A tryptophan sits just ahead of the catalytic cysteines of bacterial thioredoxin, offering a broad aromatic face for a binder to lean against. That protein is the target here, and the binder is an 85-residue minibinder. The effects on binding described below are predicted from computed structures, and none has been measured.

Target sequence: MAKEFTDSEMDNLLAQESLIVIDFWAEWCGPCKKLSPVIDELAEEYDGVVDIRKCDVEENVEVASKFGVMAIPTIVLVKGGKEITRRTGTIKKDQLKSLIEENK

Starting binder sequence: GPKVKVTPEYVKEDGQPYVRISVEMNKKADEEEVEEKLDVDNEEIRESFAKVIEEILSQDDDDEDEIKEVYFRFPGDVDEDELLQ

Folding the sequences together gives this model.
């Protein structure tokens, strides 16, 4: 199960130097909920290597605003406190895994 | 020629209006034909929509036949009547 990325934890999480993957989602977003098990699988596969998290945009408005997320699902990769890339819209597990491997 | 088709769809779920964007890419071609325009009266919404479309079209994606689905949430208060006009 992927951990959450929340407004209250944002400053601490962004202080990390290693790769963080953020899945922006909402309960009203069907494609987001279909992507959720893929995110959970990758979080388990990358446990201890890449920090993979989910961010509910309805609960965490400050995080969503910080990254300028206007459409979901959106996957944002952060390294050294900076966004290095993102993917907007549906994505398959293999594509997301390749993206993670290129940037870890 | 390549075809990029953008189909906006106005959806309401649990009292929350949003726009679903479907982007279909034709793998057999190597050129874009025309970006679909979203016909709304709000310039800020049009700019936000165009930015999301540009992000999707610029993504390195080996599966060009797959329809990319994204749900766009309009910033600020959303007027359902304006979304459906």
């Amino acid at each position: 199960m992927a951990k959450e990325f929340t407004d209250s934890e944002m400053d601490n999480l962004l202080a990390q130097e290693s790769l963080i993957v953020i899945d922006f989602w909402a309960e009203w977003c069907g494609p987001c909920k279909k992507l959720s098990p893929v995110i959970d699988e990758l979080a388990e596969e990358y446990d201890g290597v890449v920090d993979i998290r989910k961010c509910d945009v309805e609960e965490n408005v400050e995080v969503a605003s910080k990254f300028g997320v206007m459409a979901i699902p959106t996957i944002v990769l952060v390294k050294g406190g900076k966004e290095i890339t993102r993917r907007t819209g549906t994505i398959k597990k293999d594509q997301l895994k390749s993206l993670i491997e290129e940037n870890k | 020629g390549p075809k990029v088709k953008v189909t906006p769809e106005y959806v309401k779920e649990d009292g929350q209006p949003y726009v679903r964007i479907s982007v279909e890419m034709n793998k057999k071609a190597d050129e874009e034909e025309v970006e679909e325009k979203l016909d709304v009266d709000n310039e800020e919404i049009r700019e936000s929509f165009a930015k999301v479309i540009e992000e999707i079209l610029s993504q390195d994606d080996d599966d060009e036949d797959e329809i990319k689905e994204v749900y766009f949430r309009f910033p600020g208060d959303v007027d359902e009547d304006e979304l459906l006009q």

The tryptophan is the target's Trp28. Near it lie Cys29, Pro31, a loop running from Met70 to Pro73, and a stretch from Arg86 to Thr90 that passes from strand into loop. The binder lays its third strand across this site, forming backbone hydrogen bonds with the target's Met70, Ile72 and Thr90. Its second helix covers the target's Met70, Ala71 and Thr88. Every mutation is in the binder, and each variant is built on, and compared with, the best design so far.

The first variant combines K68I and Y71M in the third strand, and it ranks better than the start. The binder's Lys68 donated a hydrogen bond to the backbone of the target's Thr90, whereas isoleucine rests against Gly89. Glycine has no side chain, so it leaves room for a nonpolar neighbor to approach. Met71 keeps the tyrosine's contacts with the target's Trp28, Cys29 and Pro31, and its backbone bond to Ile72. Elsewhere, the binder's Asp61 gains a salt bridge to the target's Arg87, while its Arg73 loses the backbone bond to Met70. Neither mutation can be credited separately, and both are carried forward.

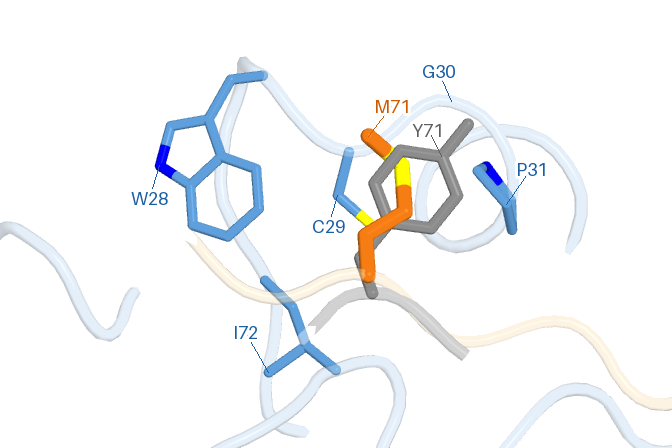
Y71M beside the target's Trp28, Cys29, Pro31 and Ile72, with the old side chain gray, the new one orange and target residues blue. These views use one predicted model apiece and draw its polar contacts as dashes; the text follows the consensus of the predictions, so the two can differ.

R73K, farther along that strand, leaves the ranking about the same. Like arginine, lysine lies against the target's Trp28 and forms a salt bridge with Glu58. Both offer a long aliphatic stem with a positive tip, which probably makes them interchangeable here. Arginine stays.

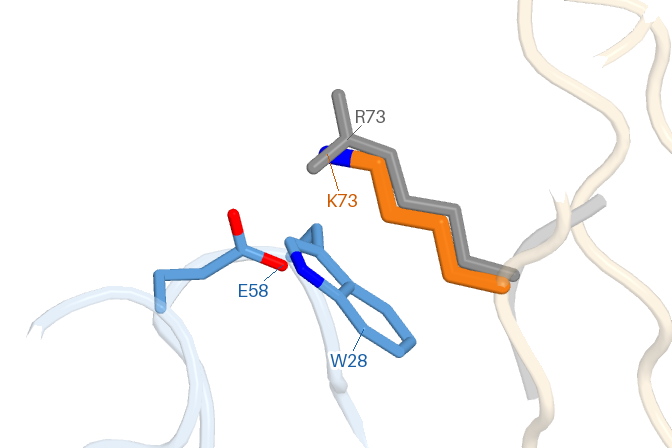
R73K with the target's Trp28 and Glu58.

With E66K in a loop and M71D in the third strand, the binder is about as likely to bind, by the model. Position 66 only grazes the target before and after, so the charge reversal may matter little. Asp71 retains the methionine's contacts and adds a hydrogen bond to the backbone of the target's Gly30. That bond may offset the cost of placing a charge among nonpolar groups. Neither mutation is kept.

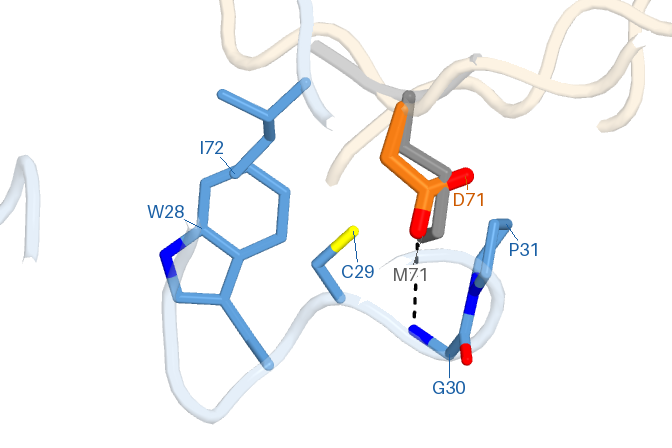
M71D among the target's Trp28, Cys29, Gly30, Pro31 and Ile72.

M71F ranks worse. Phenylalanine still meets the target's Trp28 and Pro31 and keeps the backbone bond to Ile72, but it no longer reaches Cys29. On the binder, Arg20 replaces Tyr18 against the tryptophan. An aromatic ring might seem a natural partner for tryptophan and proline, yet being near them does not guarantee a better fit. Methionine remains.

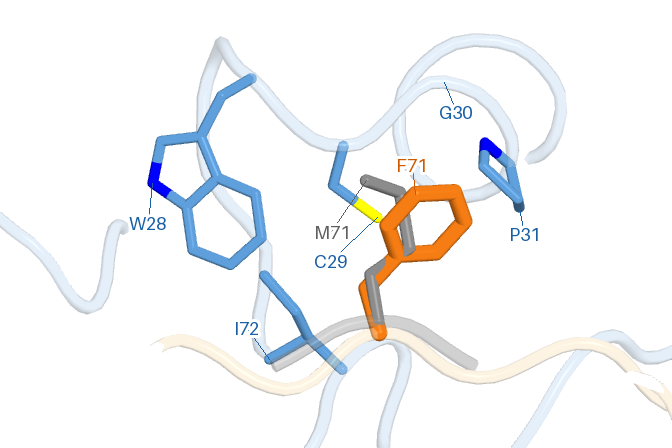
M71F near the target's Trp28, Cys29 and Pro31.

Pairing the loop mutation D63N with M71Y makes little difference to the ranking. Asn63 gives up the aspartate's contact with the target's Gln95. The restored tyrosine misses Cys29, just as phenylalanine did, so neither that loss nor ring size alone accounts for the previous result. The binder's Arg73 also recovers its backbone bond to the target's Met70, which may compensate. The pair is set aside.

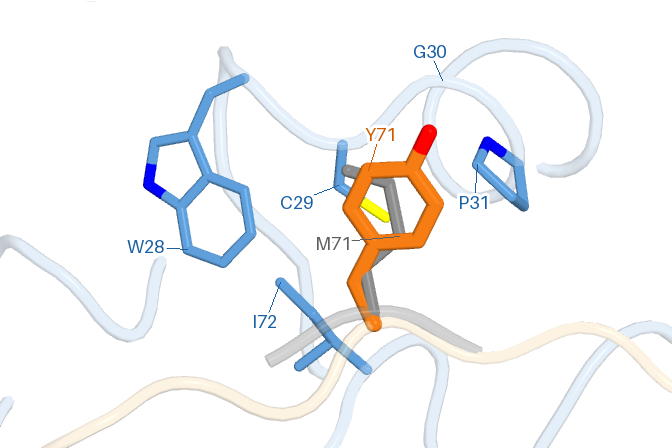
M71Y near the target's Trp28, Cys29 and Pro31.

I68L, in the third strand, makes the design less likely to bind, by the model. Isoleucine sat against the target's Gly89, but leucine only brushes Arg87, Thr88 and Thr90. The two side chains are isomers, which points to shape as the cause. Isoleucine branches close to the backbone, a geometry that suits strands and seems to put its bulk where the glycine leaves space. Ile68 is retained.

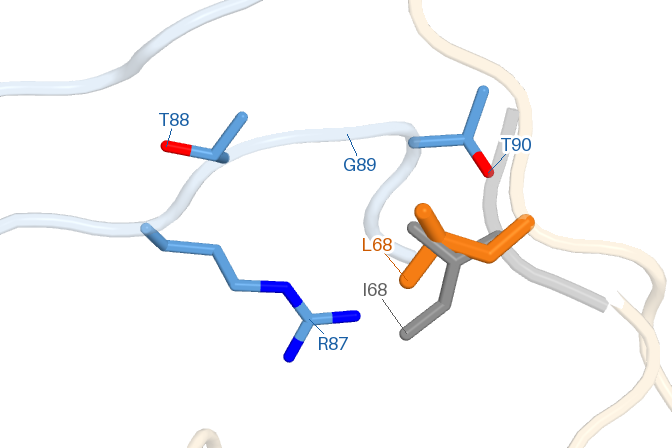
I68L alongside the target's Arg87, Thr88, Gly89 and Thr90.

Next comes F72M, also in the third strand, which ranks better. Both side chains touch the target's Ala71, so the local contacts do not explain the gain, though a flexible, nonpolar chain may settle more easily than a rigid ring. The binder's Glu69 gains a salt bridge to the target's Lys34, and its Arg20 displaces Tyr18 at Trp28. Both shifts also occurred with R73K, without benefit. Met72 joins the best design so far.

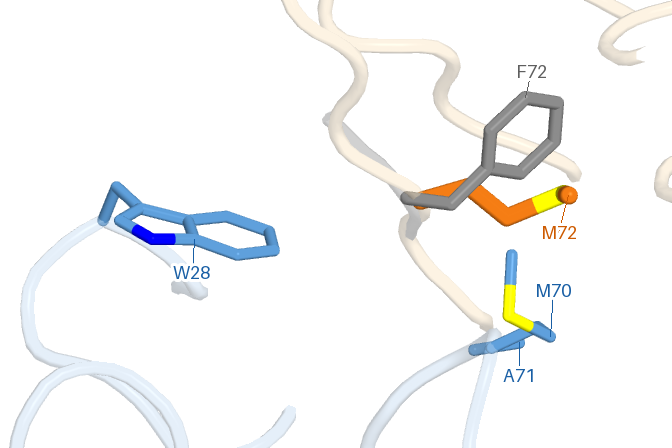
F72M with the target's Trp28, Met70 and Ala71.

On this new background, M71F again ranks worse. This time phenylalanine keeps all of the methionine's contacts, including the target's Cys29, while the binder's Glu69 loses its salt bridge to Lys34. The structural details differ between the two attempts, so the preference for methionine over phenylalanine is better supported than any explanation of it.

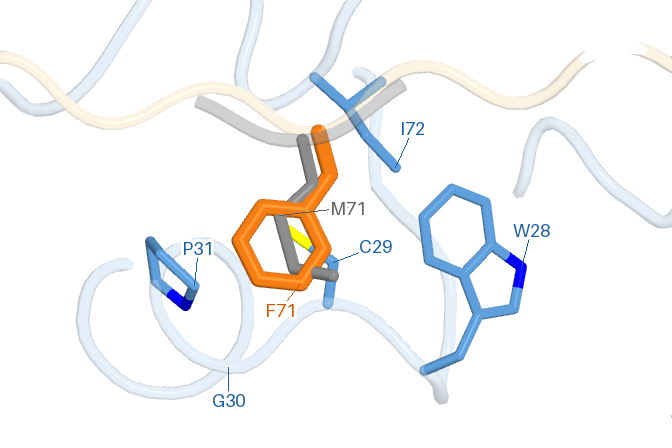
M71F beside the target's Trp28, Cys29, Pro31 and Ile72.

A variant carrying I56P in the second helix and D65S in a loop ranks far worse. The model cannot place it reliably on the target, so there are no new contacts to read. The binder's Ile56 had rested on the target's Thr88, while Asp65 had no lasting partner. Proline is the likelier culprit, since it lacks the backbone NH that a helix relies on, but the mutations are not tested apart. Both are discarded.

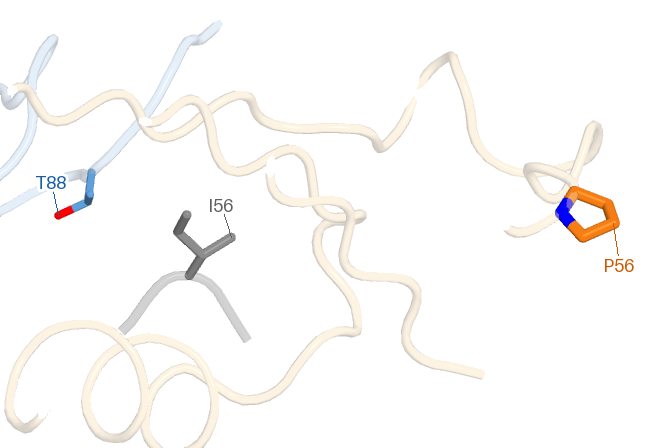
I56P near the target's Thr88, with the variant laid onto the earlier design's pose.

After E69P, in the third strand, the design is much less likely to bind, by the model. Glu69 touched the target's Pro31, formed a salt bridge with Lys34 and hydrogen-bonded through its backbone to Thr90. Proline still touches Pro31 and Thr90, but all of those polar interactions vanish. It has neither a charge nor a backbone hydrogen to donate, so it probably undoes the pairing that holds this strand in place. Glutamate stays.

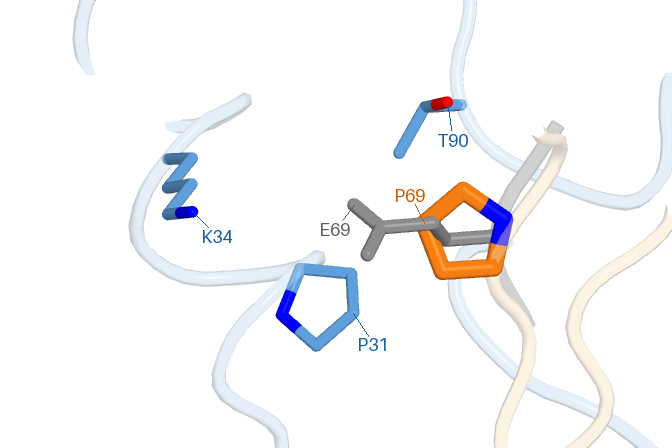
E69P with the target's Pro31, Lys34 and Thr90.

Together, I56L in the second helix and Q59D in the following loop rank worse. Leucine preserves the contact with the target's Thr88. The binder's Gln59 lay against Arg87 and Thr88 and hydrogen-bonded to the threonine's backbone, whereas the shorter aspartate leaves Thr88 and forms a salt bridge with Arg87. An exposed ion pair may be a poor trade for that bond, although the leucine could share the blame. Neither is adopted.

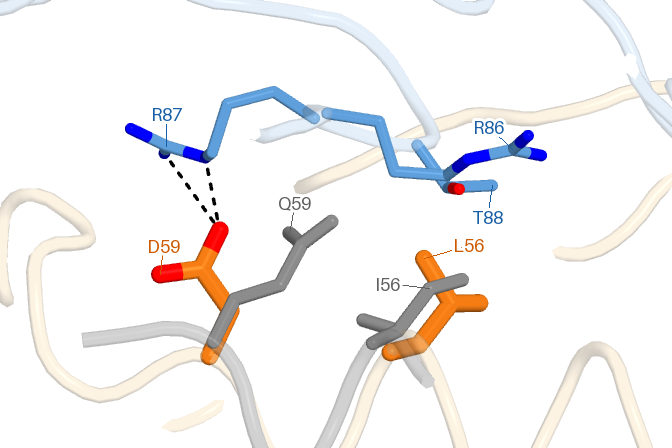
Q59D and I56L beside the target's Arg86, Arg87 and Thr88.

M72N ranks far worse. Methionine lay against the target's Ala71, but with asparagine the model finds no dependable arrangement of the complex. Both methionine and phenylalanine work better here, which suggests that the position needs a sizable nonpolar side chain, whether to cover the target or to support the binder's own fold. Met72 is kept.

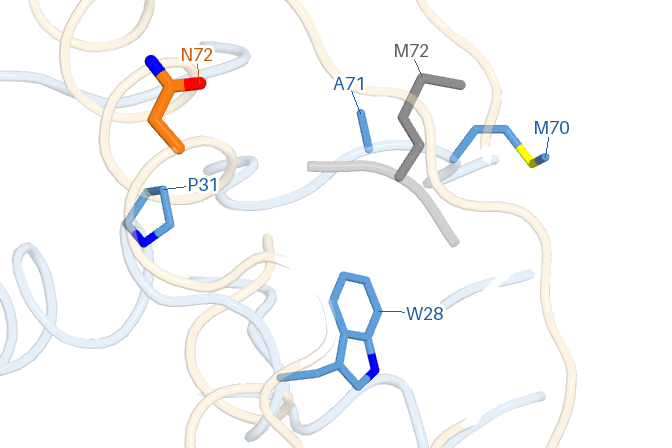
M72N near the target's Trp28, Pro31, Met70 and Ala71, with the variant laid onto the earlier design's pose.

The ranking hardly moves with V70F, in the third strand. Valine touched the target's Ala71 and Thr88, and phenylalanine keeps only Ala71. The binder's Met72 picks up the target's Met70, while its Gln59 loses some contact with Thr88. The extra bulk appears to redistribute the packing without improving it, and valine remains.

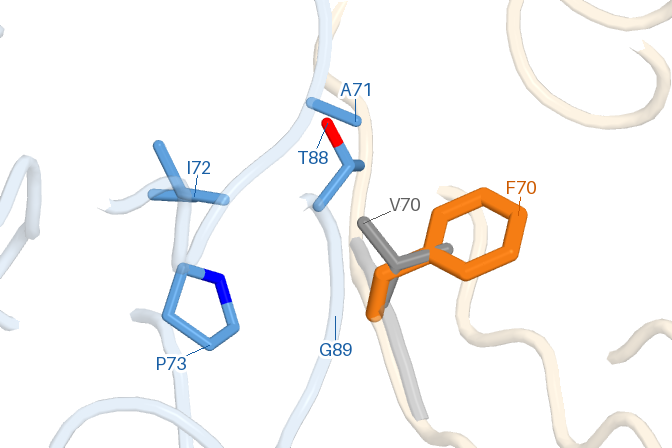
V70F among the target's Ala71, Ile72, Pro73, Thr88 and Gly89.

E55A, in the second helix, also ranks about the same. Glutamate formed a hydrogen bond with the target's Thr88, which alanine scarcely reaches. A surface hydrogen bond competes with water and may be worth little, and alanine is well suited to helices. The mutation is not carried forward.

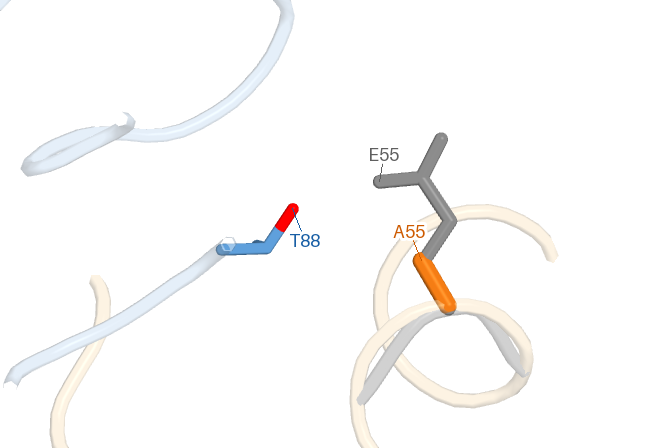
E55A next to the target's Thr88.

R20D, in the second strand, ranks far better. Arginine lay against the target's Trp28, while aspartate makes only glancing contact, and the binder's Arg73 loses its salt bridge to the target's Glu58. These losses do not explain the gain. Perhaps the long arginine crowded the tryptophan, or the new charge sits better within the binder. Asp20 becomes part of the best design so far.

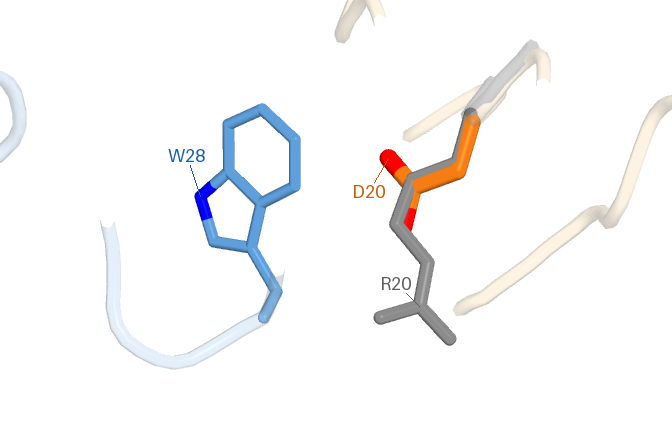
R20D next to the target's Trp28.

Combining I56V in the second helix with the loop mutation D60E leaves the design about as likely to bind, by the model. Valine maintains the contact with the target's Thr88. Asp60 had no consistent partner, while Glu60 forms a hydrogen bond with the target's Gln95 that involves the backbone. The added bond brings no evident advantage, and the pair is dropped.

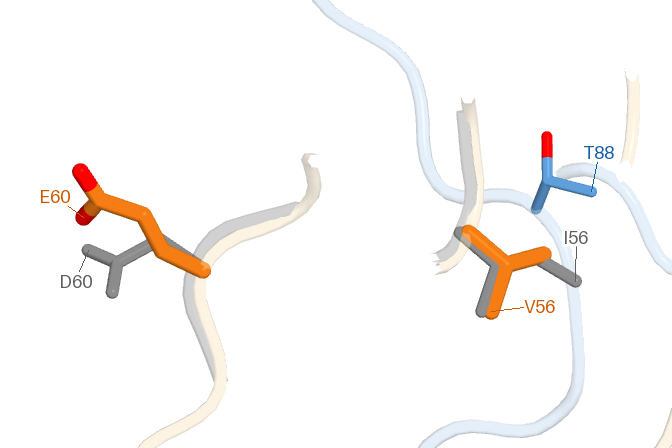
D60E and I56V, with the target's Thr88.

M71Y and M72F restore the starting aromatics of the third strand, and the variant ranks far worse. Tyr71 keeps the target's Trp28 and the backbone bond to Ile72 but loses Cys29 and Pro31. Phe72 still touches the target's Ala71. The binder's Lys51 and Gln59 lose packing against Met70 and Thr88 respectively, though its Glu55 gains contact with Arg86. Tyrosine was tolerated beside Phe72 earlier, so the size of this drop probably depends on the surrounding sequence. Both methionines stay.

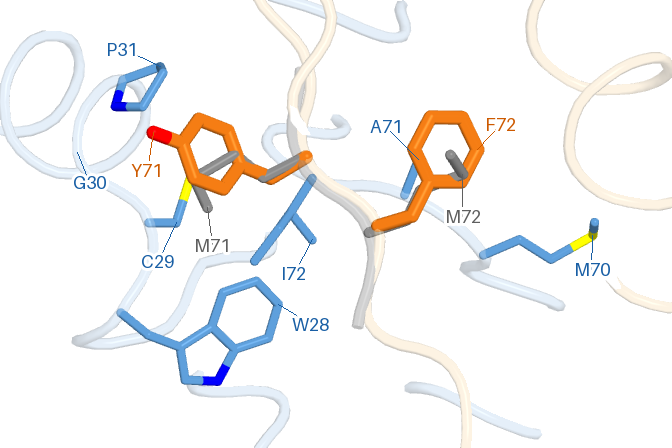
M71Y and M72F with the target's Trp28, Cys29, Pro31, Met70 and Ala71.

I56V on its own ranks about the same. Valine meets the target's Thr88 just as isoleucine does, so the extra carbon seems dispensable. This also suggests that D60E was close to neutral in the earlier pair. Isoleucine is retained.

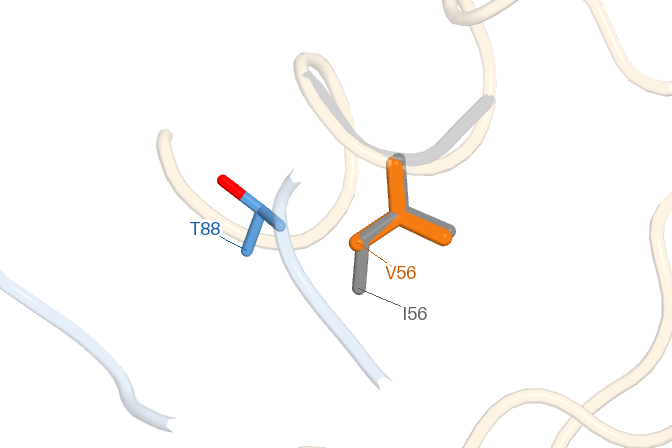
I56V beside the target's Thr88.

The best design overall carries R20D, K68I, Y71M and F72M. It ranks far better than the start, and its interface is predicted with confidence.

Final binder sequence: GPKVKVTPEYVKEDGQPYVDISVEMNKKADEEEVEEKLDVDNEEIRESFAKVIEEILSQDDDDEDEIIEVMMRFPGDVDEDELLQ

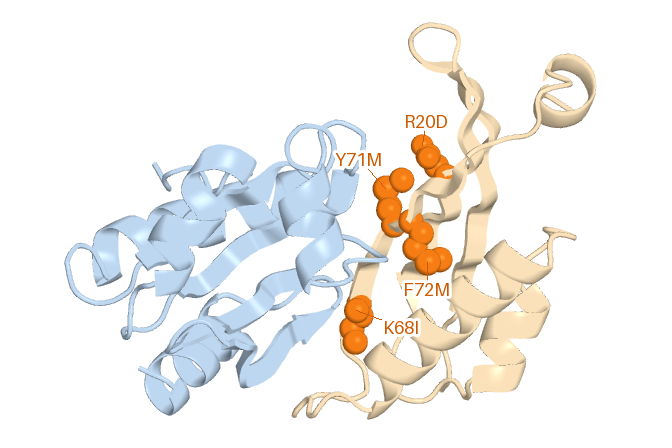
The final complex, with the target pale blue, the binder pale orange and the side chains that differ from the start as orange spheres.

Against this target, the predictions favor a binder strand whose backbone pairs with the target's Thr90 and Ile72. Along that strand, they favor isoleucine over leucine at position 68, facing Gly89, and glutamate at 69, within reach of Lys34. Position 70 accepts valine or phenylalanine against the target's Ala71. Methionine is a good choice at 71, over the target's Trp28, Cys29 and Pro31, and the preferred one at 72, beside Ala71. Arginine and lysine serve about equally at 73, against Trp28, while nearby position 20 does far better with aspartate than with arginine.

At the target's Thr88, the predictions support isoleucine or valine at binder position 56 and keeping glutamine at 59, while the glutamate at 55 is optional. They argue against proline in the pairing strand and probably in the helix, asparagine at 72, phenylalanine at 71, and a return to aromatics at both 71 and 72. Extra salt bridges and hydrogen bonds do not reliably raise the ranking, so the computed preference is for intact backbone pairing and nonpolar side chains of the right shape.